Designing a minibinder against a putative Se/S carrier protein-like domain

Our target was a putative Se/S carrier protein-like domain-containing protein from Candidatus Colimorpha enterica, and the sequence may represent just one domain of it. The site lay mostly along one helix, where nonpolar side chains sat among positively charged ones, and extended onto nearby strands.

Target sequence: MANCLITFRSATYSMKARLALSRAGIAAREVKPDAEYTGRGCTHGLRIDCRMRRNAETILRDGGIPYSAVVGS

The starting binder, 72 residues long: NSAFFKFFEKRIREAESYSDLFEIWDQVEIYRRSMLRSAGGEGAKEIRKDARELEKIAEEVVDRLEKEEKQN

Backbone model:
Amino acid sequence: MANCLITFRSATYSMKARLALSRAGIAAREVKPDAEYTGRGCTHGLRIDCRMRRNAETILRDGGIPYSAVVGS
Amino acid sequence: NSAFFKFFEKRIREAESYSDLFEIWDQVEIYRRSMLRSAGGEGAKEIRKDARELEKIAEEVVDRLEKEEKQN
Repeated sequence: MANCLITFRSATYSMKARLALSRAGIAAREVKPDAEYTGRGCTHGLRIDCRMRRNAETILRDGGIPYSAVVGS
Repeated sequence: NSAFFKFFEKRIREAESYSDLFEIWDQVEIYRRSMLRSAGGEGAKEIRKDARELEKIAEEVVDRLEKEEKQN
């Protein structure tokens, strides 16, 4: 099962995103982004099912929650 | 309000860091999933209502923590 990573520049945005996704029934788990991302100021990540990527992005954008990148793996 | 709600409301309101809040929310999701697995229709509605109330409380705590960071 492929997992996608959403990265954030702050814990505030990451937790707000997790709660917004939880409200929509999208499971998200906190993970520490790879060192490459932490060196760019992205200190927090949420791991989600890639099948929910577009829904998750829509929810975050509609909720005004800034995120940096969504990366598949 | 249920025992699930009362237990987690207290823990969420007492969170002093984002790390605390993330750990607490992991447990909320585990307990919610477990309770929903065994609940009937009316019980499931109550569990979901309580979870939405916990989400609102968690959002308030996030706003509090953000405000405290900016004042420090």

Let's look at how the two met. The binder's second and third helices covered the target's Met15 and Leu19, while acidic binder residues formed salt bridges with the target's Lys16 and Arg18. All structures and outcomes here were computed, so every statement about binding is a prediction, with no measurement behind it. A script made each new design by editing the best one so far, which I'll call the baseline.

1. We begin with E59F, in the binder's third helix, and the modelled interface improved. Glu59 had rested against the target's Leu19, and the phenylalanine reached both Leu19 and Lys16. A nonpolar ring probably suited that leucine better than a carboxylate did. Elsewhere, hydrogen bonding to the target's Ser22 passed from binder Glu55 to Trp25 and Glu29, and binder Glu66 lost its salt bridge to Lys16. This design became the baseline.

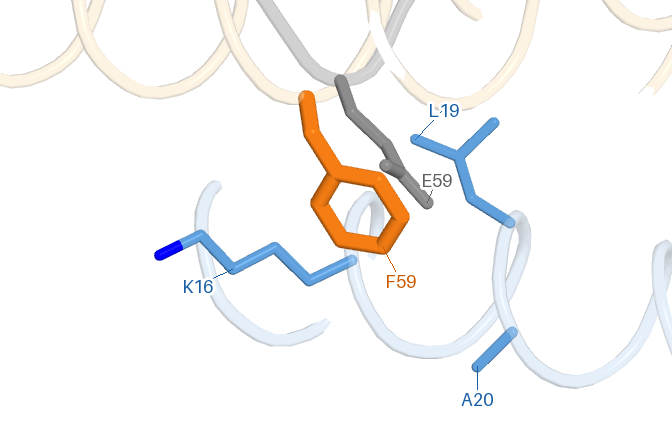
E59F with target Lys16, Leu19 and Ala20; in the close-ups, the old side chain is gray, the new one orange and target residues blue. Each close-up shows one of several predicted models, with close polar atoms joined by dashes; the text counts only contacts that most of the models share.

2. With L21V, in the second helix, the predicted effect was negative. Leu21 had leaned on the target's Met15, whereas valine only grazed Leu19. Neighbouring contacts shifted too, with binder Tyr18 leaving the target's Ala11 and Thr12 for Met15. Leucine's longer reach may have helped seat the helix, and it was retained.

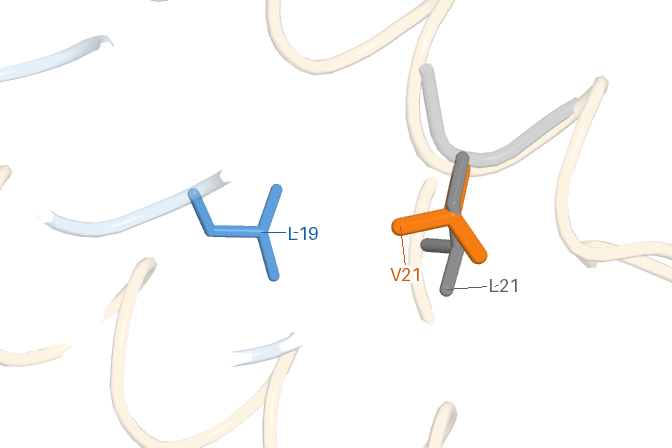
L21V with target Leu19, the old binder laid onto the new pose.

3. Next came F22Y, and the modelled interface deteriorated. Binder Phe22 had nestled among the target's Ser14, Met15, Arg18, Glu30 and Leu46. An added hydroxyl may have been hard to accommodate there, but this design could not be placed reliably on the target, so that remained a guess. The baseline stood.

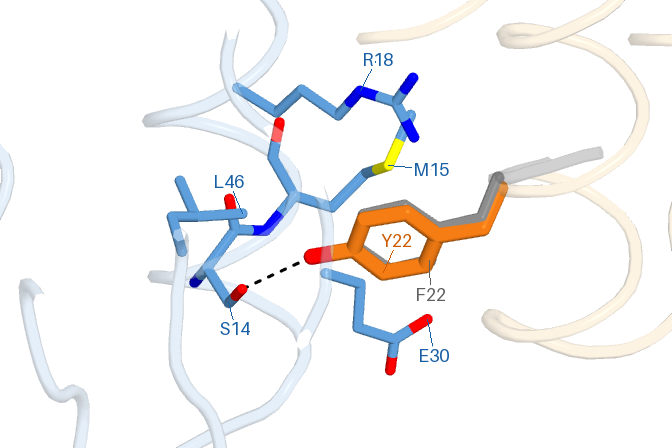
F22Y with target Ser14, Met15, Arg18, Glu30 and Leu46.

4. R52F, in the third helix, had a negative predicted effect. Binder Arg52 had sat near the target's Arg23, so you might have expected removing a like charge to help. However, the new binding position was uncertain, leaving no dependable contacts to explain the result. Arginine stayed.

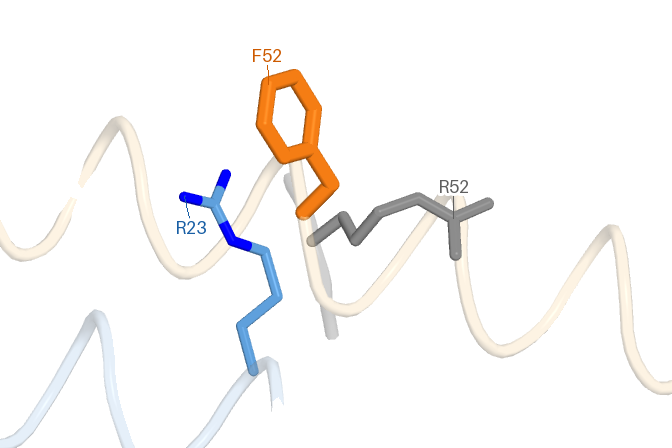
R52F with target Arg23.

5. The modelled interface improved with Y18F, in the second helix. Tyr18 had touched the target's Ala11 and Thr12 and hydrogen-bonded to the latter. Phenylalanine kept the packing without the bond, while binder Glu55 took over the target's Ser22 from Trp25 and Glu29. The ring was apparently the useful part, and perhaps the hydroxyl had not repaid the cost of shedding its water. The edit was carried forward.

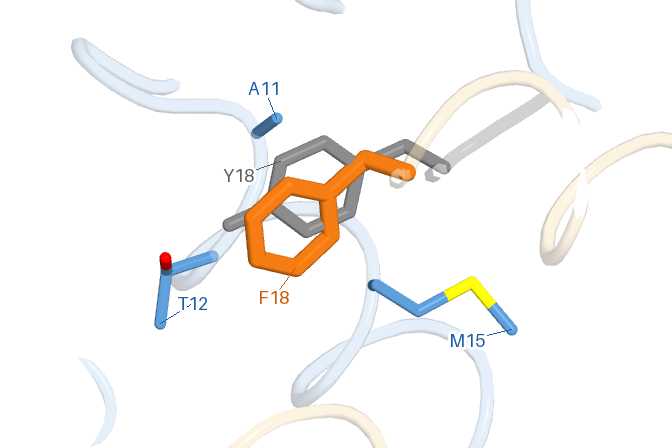
Y18F with target Ala11, Thr12 and Met15.

6. One position along, S19D left the modelled interface about the same. Neither serine nor aspartate made a lasting contact with the target, so the added charge presumably had little to act on. The baseline kept Ser19.

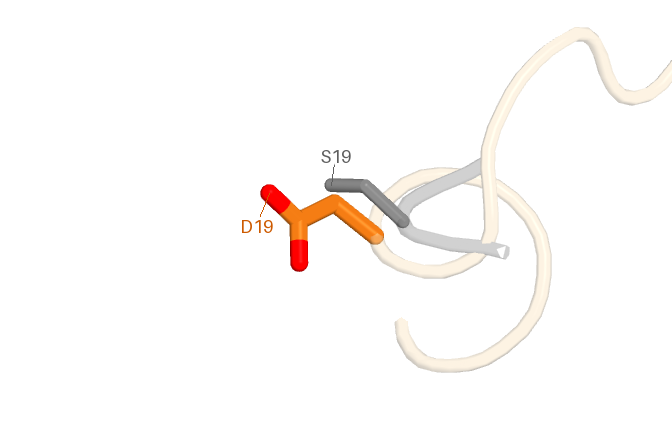
S19D, with no target residue close enough to be drawn.

7. For D26S, also in the second helix, the predicted effect was positive. Asp26 had formed a salt bridge with the target's Arg18, and serine replaced it with a hydrogen bond. Binder Trp25 and Glu29 regained their hydrogen bonds to the target's Ser22, with Trp25 also settling against it, while binder Glu55 lost its bonds to Ser22 and the Arg23 backbone. A smaller polar residue may have let this helix fit more closely. Ser26 joined the baseline.

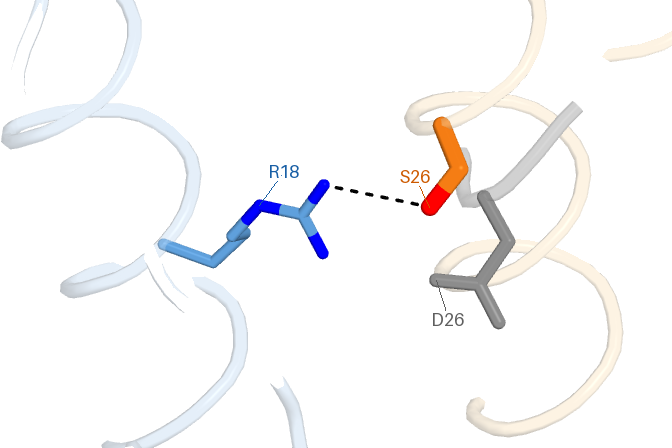
D26S with target Arg18.

8. When E66I was made in the third helix, the modelled interface deteriorated. Glu66 had lain against the target's Thr12, but the binder now adopted a different pose, with isoleucine against the target's Ser22, well along the helix. A polar side chain here may have helped favor the earlier arrangement. The edit was dropped.

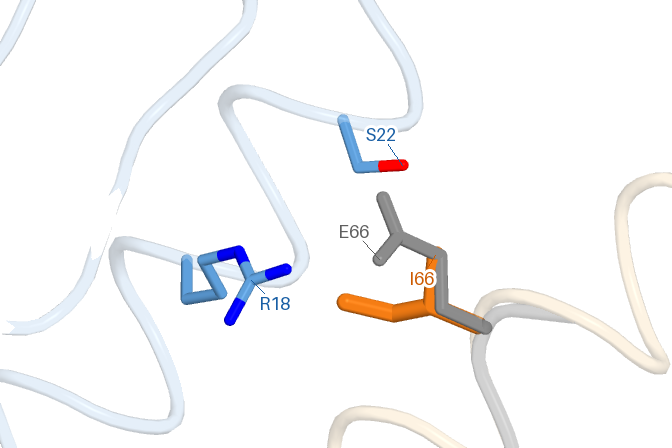
E66I with target Arg18 and Ser22, the old binder laid onto the new pose.

9. The next design combined F22H/E66D, and the modelled interface improved greatly. Binder His22 kept the phenylalanine's contacts with the target's Met15, Arg18 and Glu30, gave up Ser14, and added hydrogen bonding to Arg18, partly through backbone. Binder Asp66 stayed against the target's Thr12 and now hydrogen-bonded to it. Each edit thus added polar bonding to existing packing, which plausibly explained the gain, but neither was tried alone, so I can't divide the credit. Both entered the baseline.

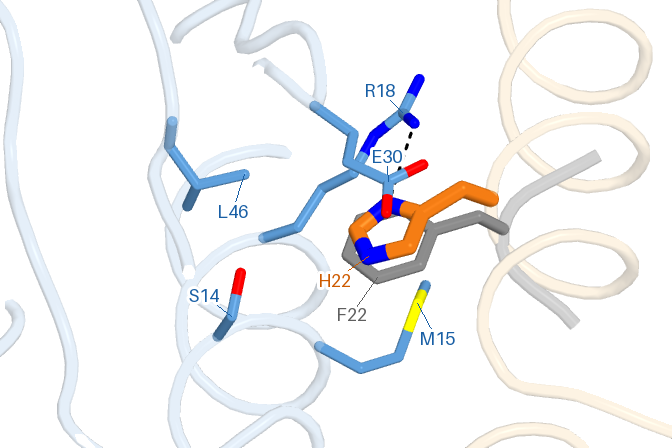
F22H with target Ser14, Met15, Arg18, Glu30 and Leu46.

10. The predicted effect of F59L/D63S, both in the third helix, was roughly neutral. Leu59 still covered the target's Leu19 but no longer reached Lys16, and Ser63 lost the aspartate's salt bridge to that lysine. Binder Val62 also slipped off the target's Thr12. These contacts seemed dispensable, although the edits could have offset each other. Neither was kept.

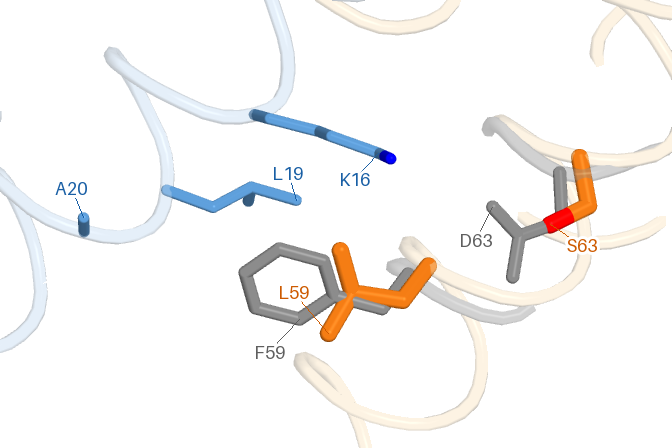
F59L/D63S with target Lys16, Leu19 and Ala20.

11. With S19Y/A58V, the modelled interface deteriorated sharply. Binder Tyr19 only brushed the target's Glu30, as serine had in this baseline. Ala58, in the third helix, had sat against the target's Leu19, and valine touched Met15 as well. I suspect crowding, or valine's poorer fit to a helix, but the tyrosine could not be ruled out. Both edits were discarded.

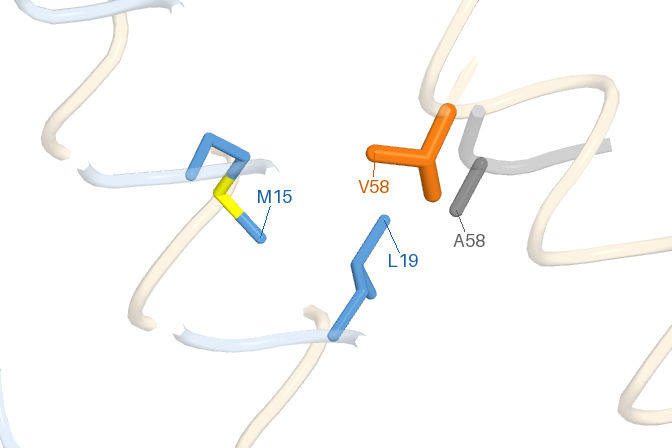
A58V with target Met15 and Leu19.

12. W25L had a strongly negative predicted effect. From the second helix, Trp25 had spanned the target's Met15, Leu19 and Ser22 and hydrogen-bonded to that serine, whereas leucine reached only Met15. Binder Glu29 lost its bond to Ser22, Glu55 shifted from the target's Arg23 to Leu19 and Ser22, and Phe59 left the target's Lys16. Leucine apparently could not replace a broad ring carrying a hydrogen-bond donor. Tryptophan remained.

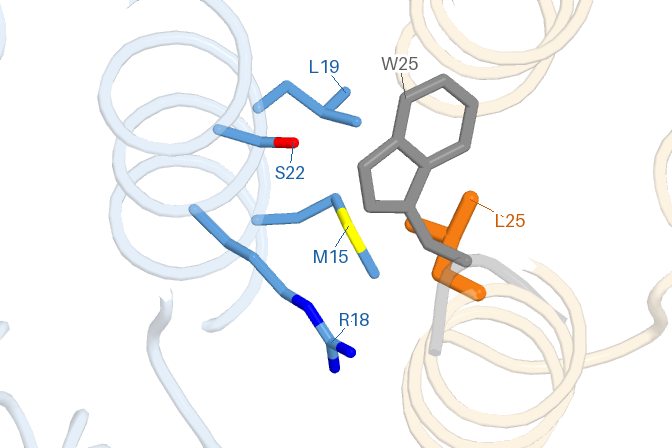
W25L with target Met15, Arg18, Leu19 and Ser22.

13. After F59W, the modelled interface was neither clearly better nor worse. Tryptophan lay against the target's Lys16 and Leu19 just as phenylalanine had. Binder Val62 lost contact with the target's Thr12, and binder Asp63 lost its salt bridge to Lys16, again suggesting that the bridge was not essential. The baseline was unchanged.

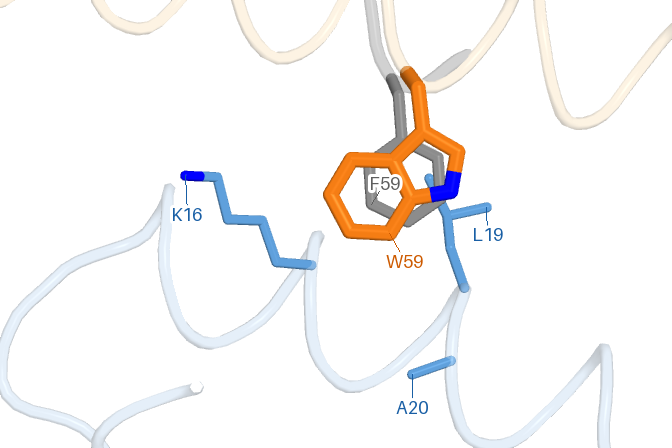
F59W with target Lys16, Leu19 and Ala20.

14. F59Y gave an essentially neutral predicted effect. Tyrosine met the same target residues, Lys16 and Leu19, and no other contacts changed. This position seemed to want nonpolar surface without being particular about its shape, and Phe59 stayed.

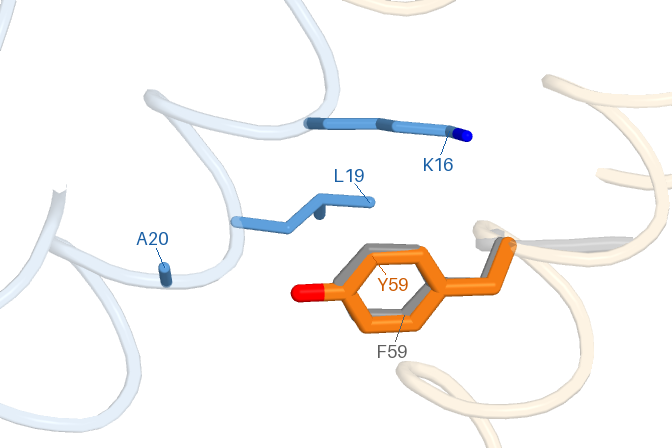
F59Y with target Lys16, Leu19 and Ala20.

15. Back in the second helix, H22Y made the modelled interface deteriorate. Tyrosine kept contact with the target's Met15, Arg18 and Glu30, reached Leu46 and hydrogen-bonded to Ser14, but it lost histidine's hydrogen bonding to Arg18. That lost bonding may have mattered, and since tyrosine had also fared worse than phenylalanine, its length was probably a poor fit too. His22 was retained.

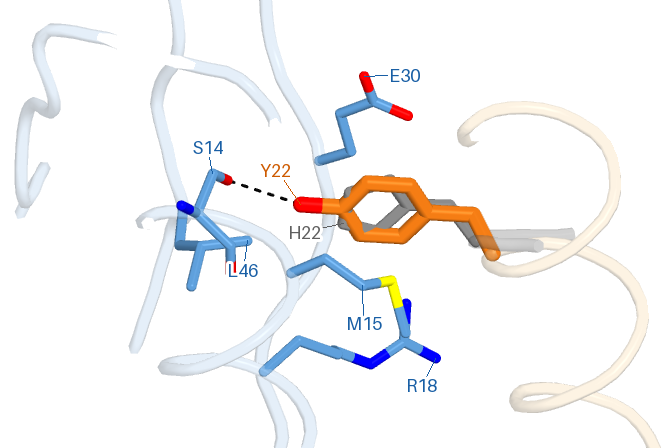
H22Y with target Ser14, Met15, Arg18, Glu30 and Leu46.

16. For S26L, the predicted effect was strongly negative. Binder Ser26 had hydrogen-bonded to the target's Arg18, which a leucine side chain cannot do. Nonpolar bulk beside that charge may have been disruptive, but no trustworthy arrangement of the complex emerged to show it. The edit was set aside.

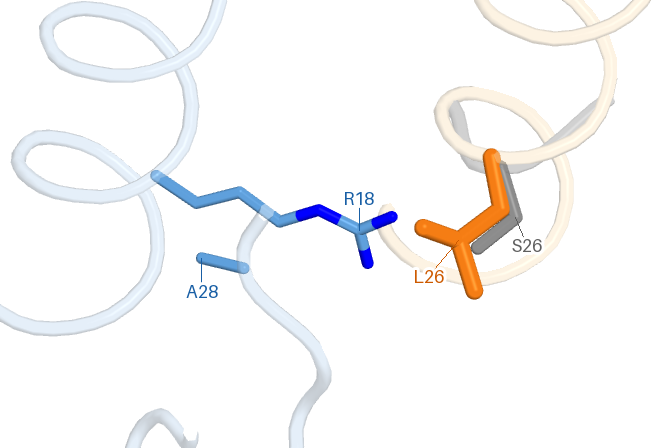
S26L with target Arg18 and Ala28, the variant laid onto the earlier design's pose.

That left design 9 as the best overall, carrying Y18F/F22H/D26S/E59F/E66D. Its modelled interface was far better than the starting design's and was predicted with confidence.

Its sequence: NSAFFKFFEKRIREAESFSDLHEIWSQVEIYRRSMLRSAGGEGAKEIRKDARELEKIAFEVVDRLDKEEKQN

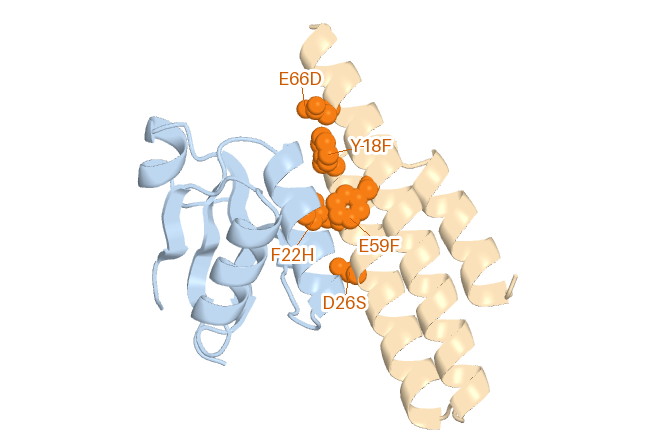
The whole final complex, with the target pale blue, the binder pale orange and side chains that differ from the start as orange spheres.

So what did this target want from a binder? The predictions favored nonpolar cover over its Met15 and Leu19, with leucine at binder position 21, a broad tryptophan at 25 that also bonded to the target's Ser22, and a sizeable hydrophobic residue at 59, where phenylalanine, tyrosine and tryptophan served about equally. At binder position 18, they preferred phenylalanine to tyrosine against the target's Ala11 and Thr12.

Around that patch, they favored mostly compact polar partners. Binder His22 and Ser26 hydrogen-bonded to the target's Arg18, alongside a salt bridge from the unedited Glu29, and binder Asp66 bonded to the target's Thr12. Remember that the gain from His22 and Asp66 came as a pair, and that not every salt bridge appeared necessary.

Finally, the predictions argued against smaller replacements at binder positions 21 and 25, tyrosine at 22, leucine at 26, phenylalanine at 52 and isoleucine at 66. They also suggested keeping alanine at 58, although valine there was only tried alongside another edit.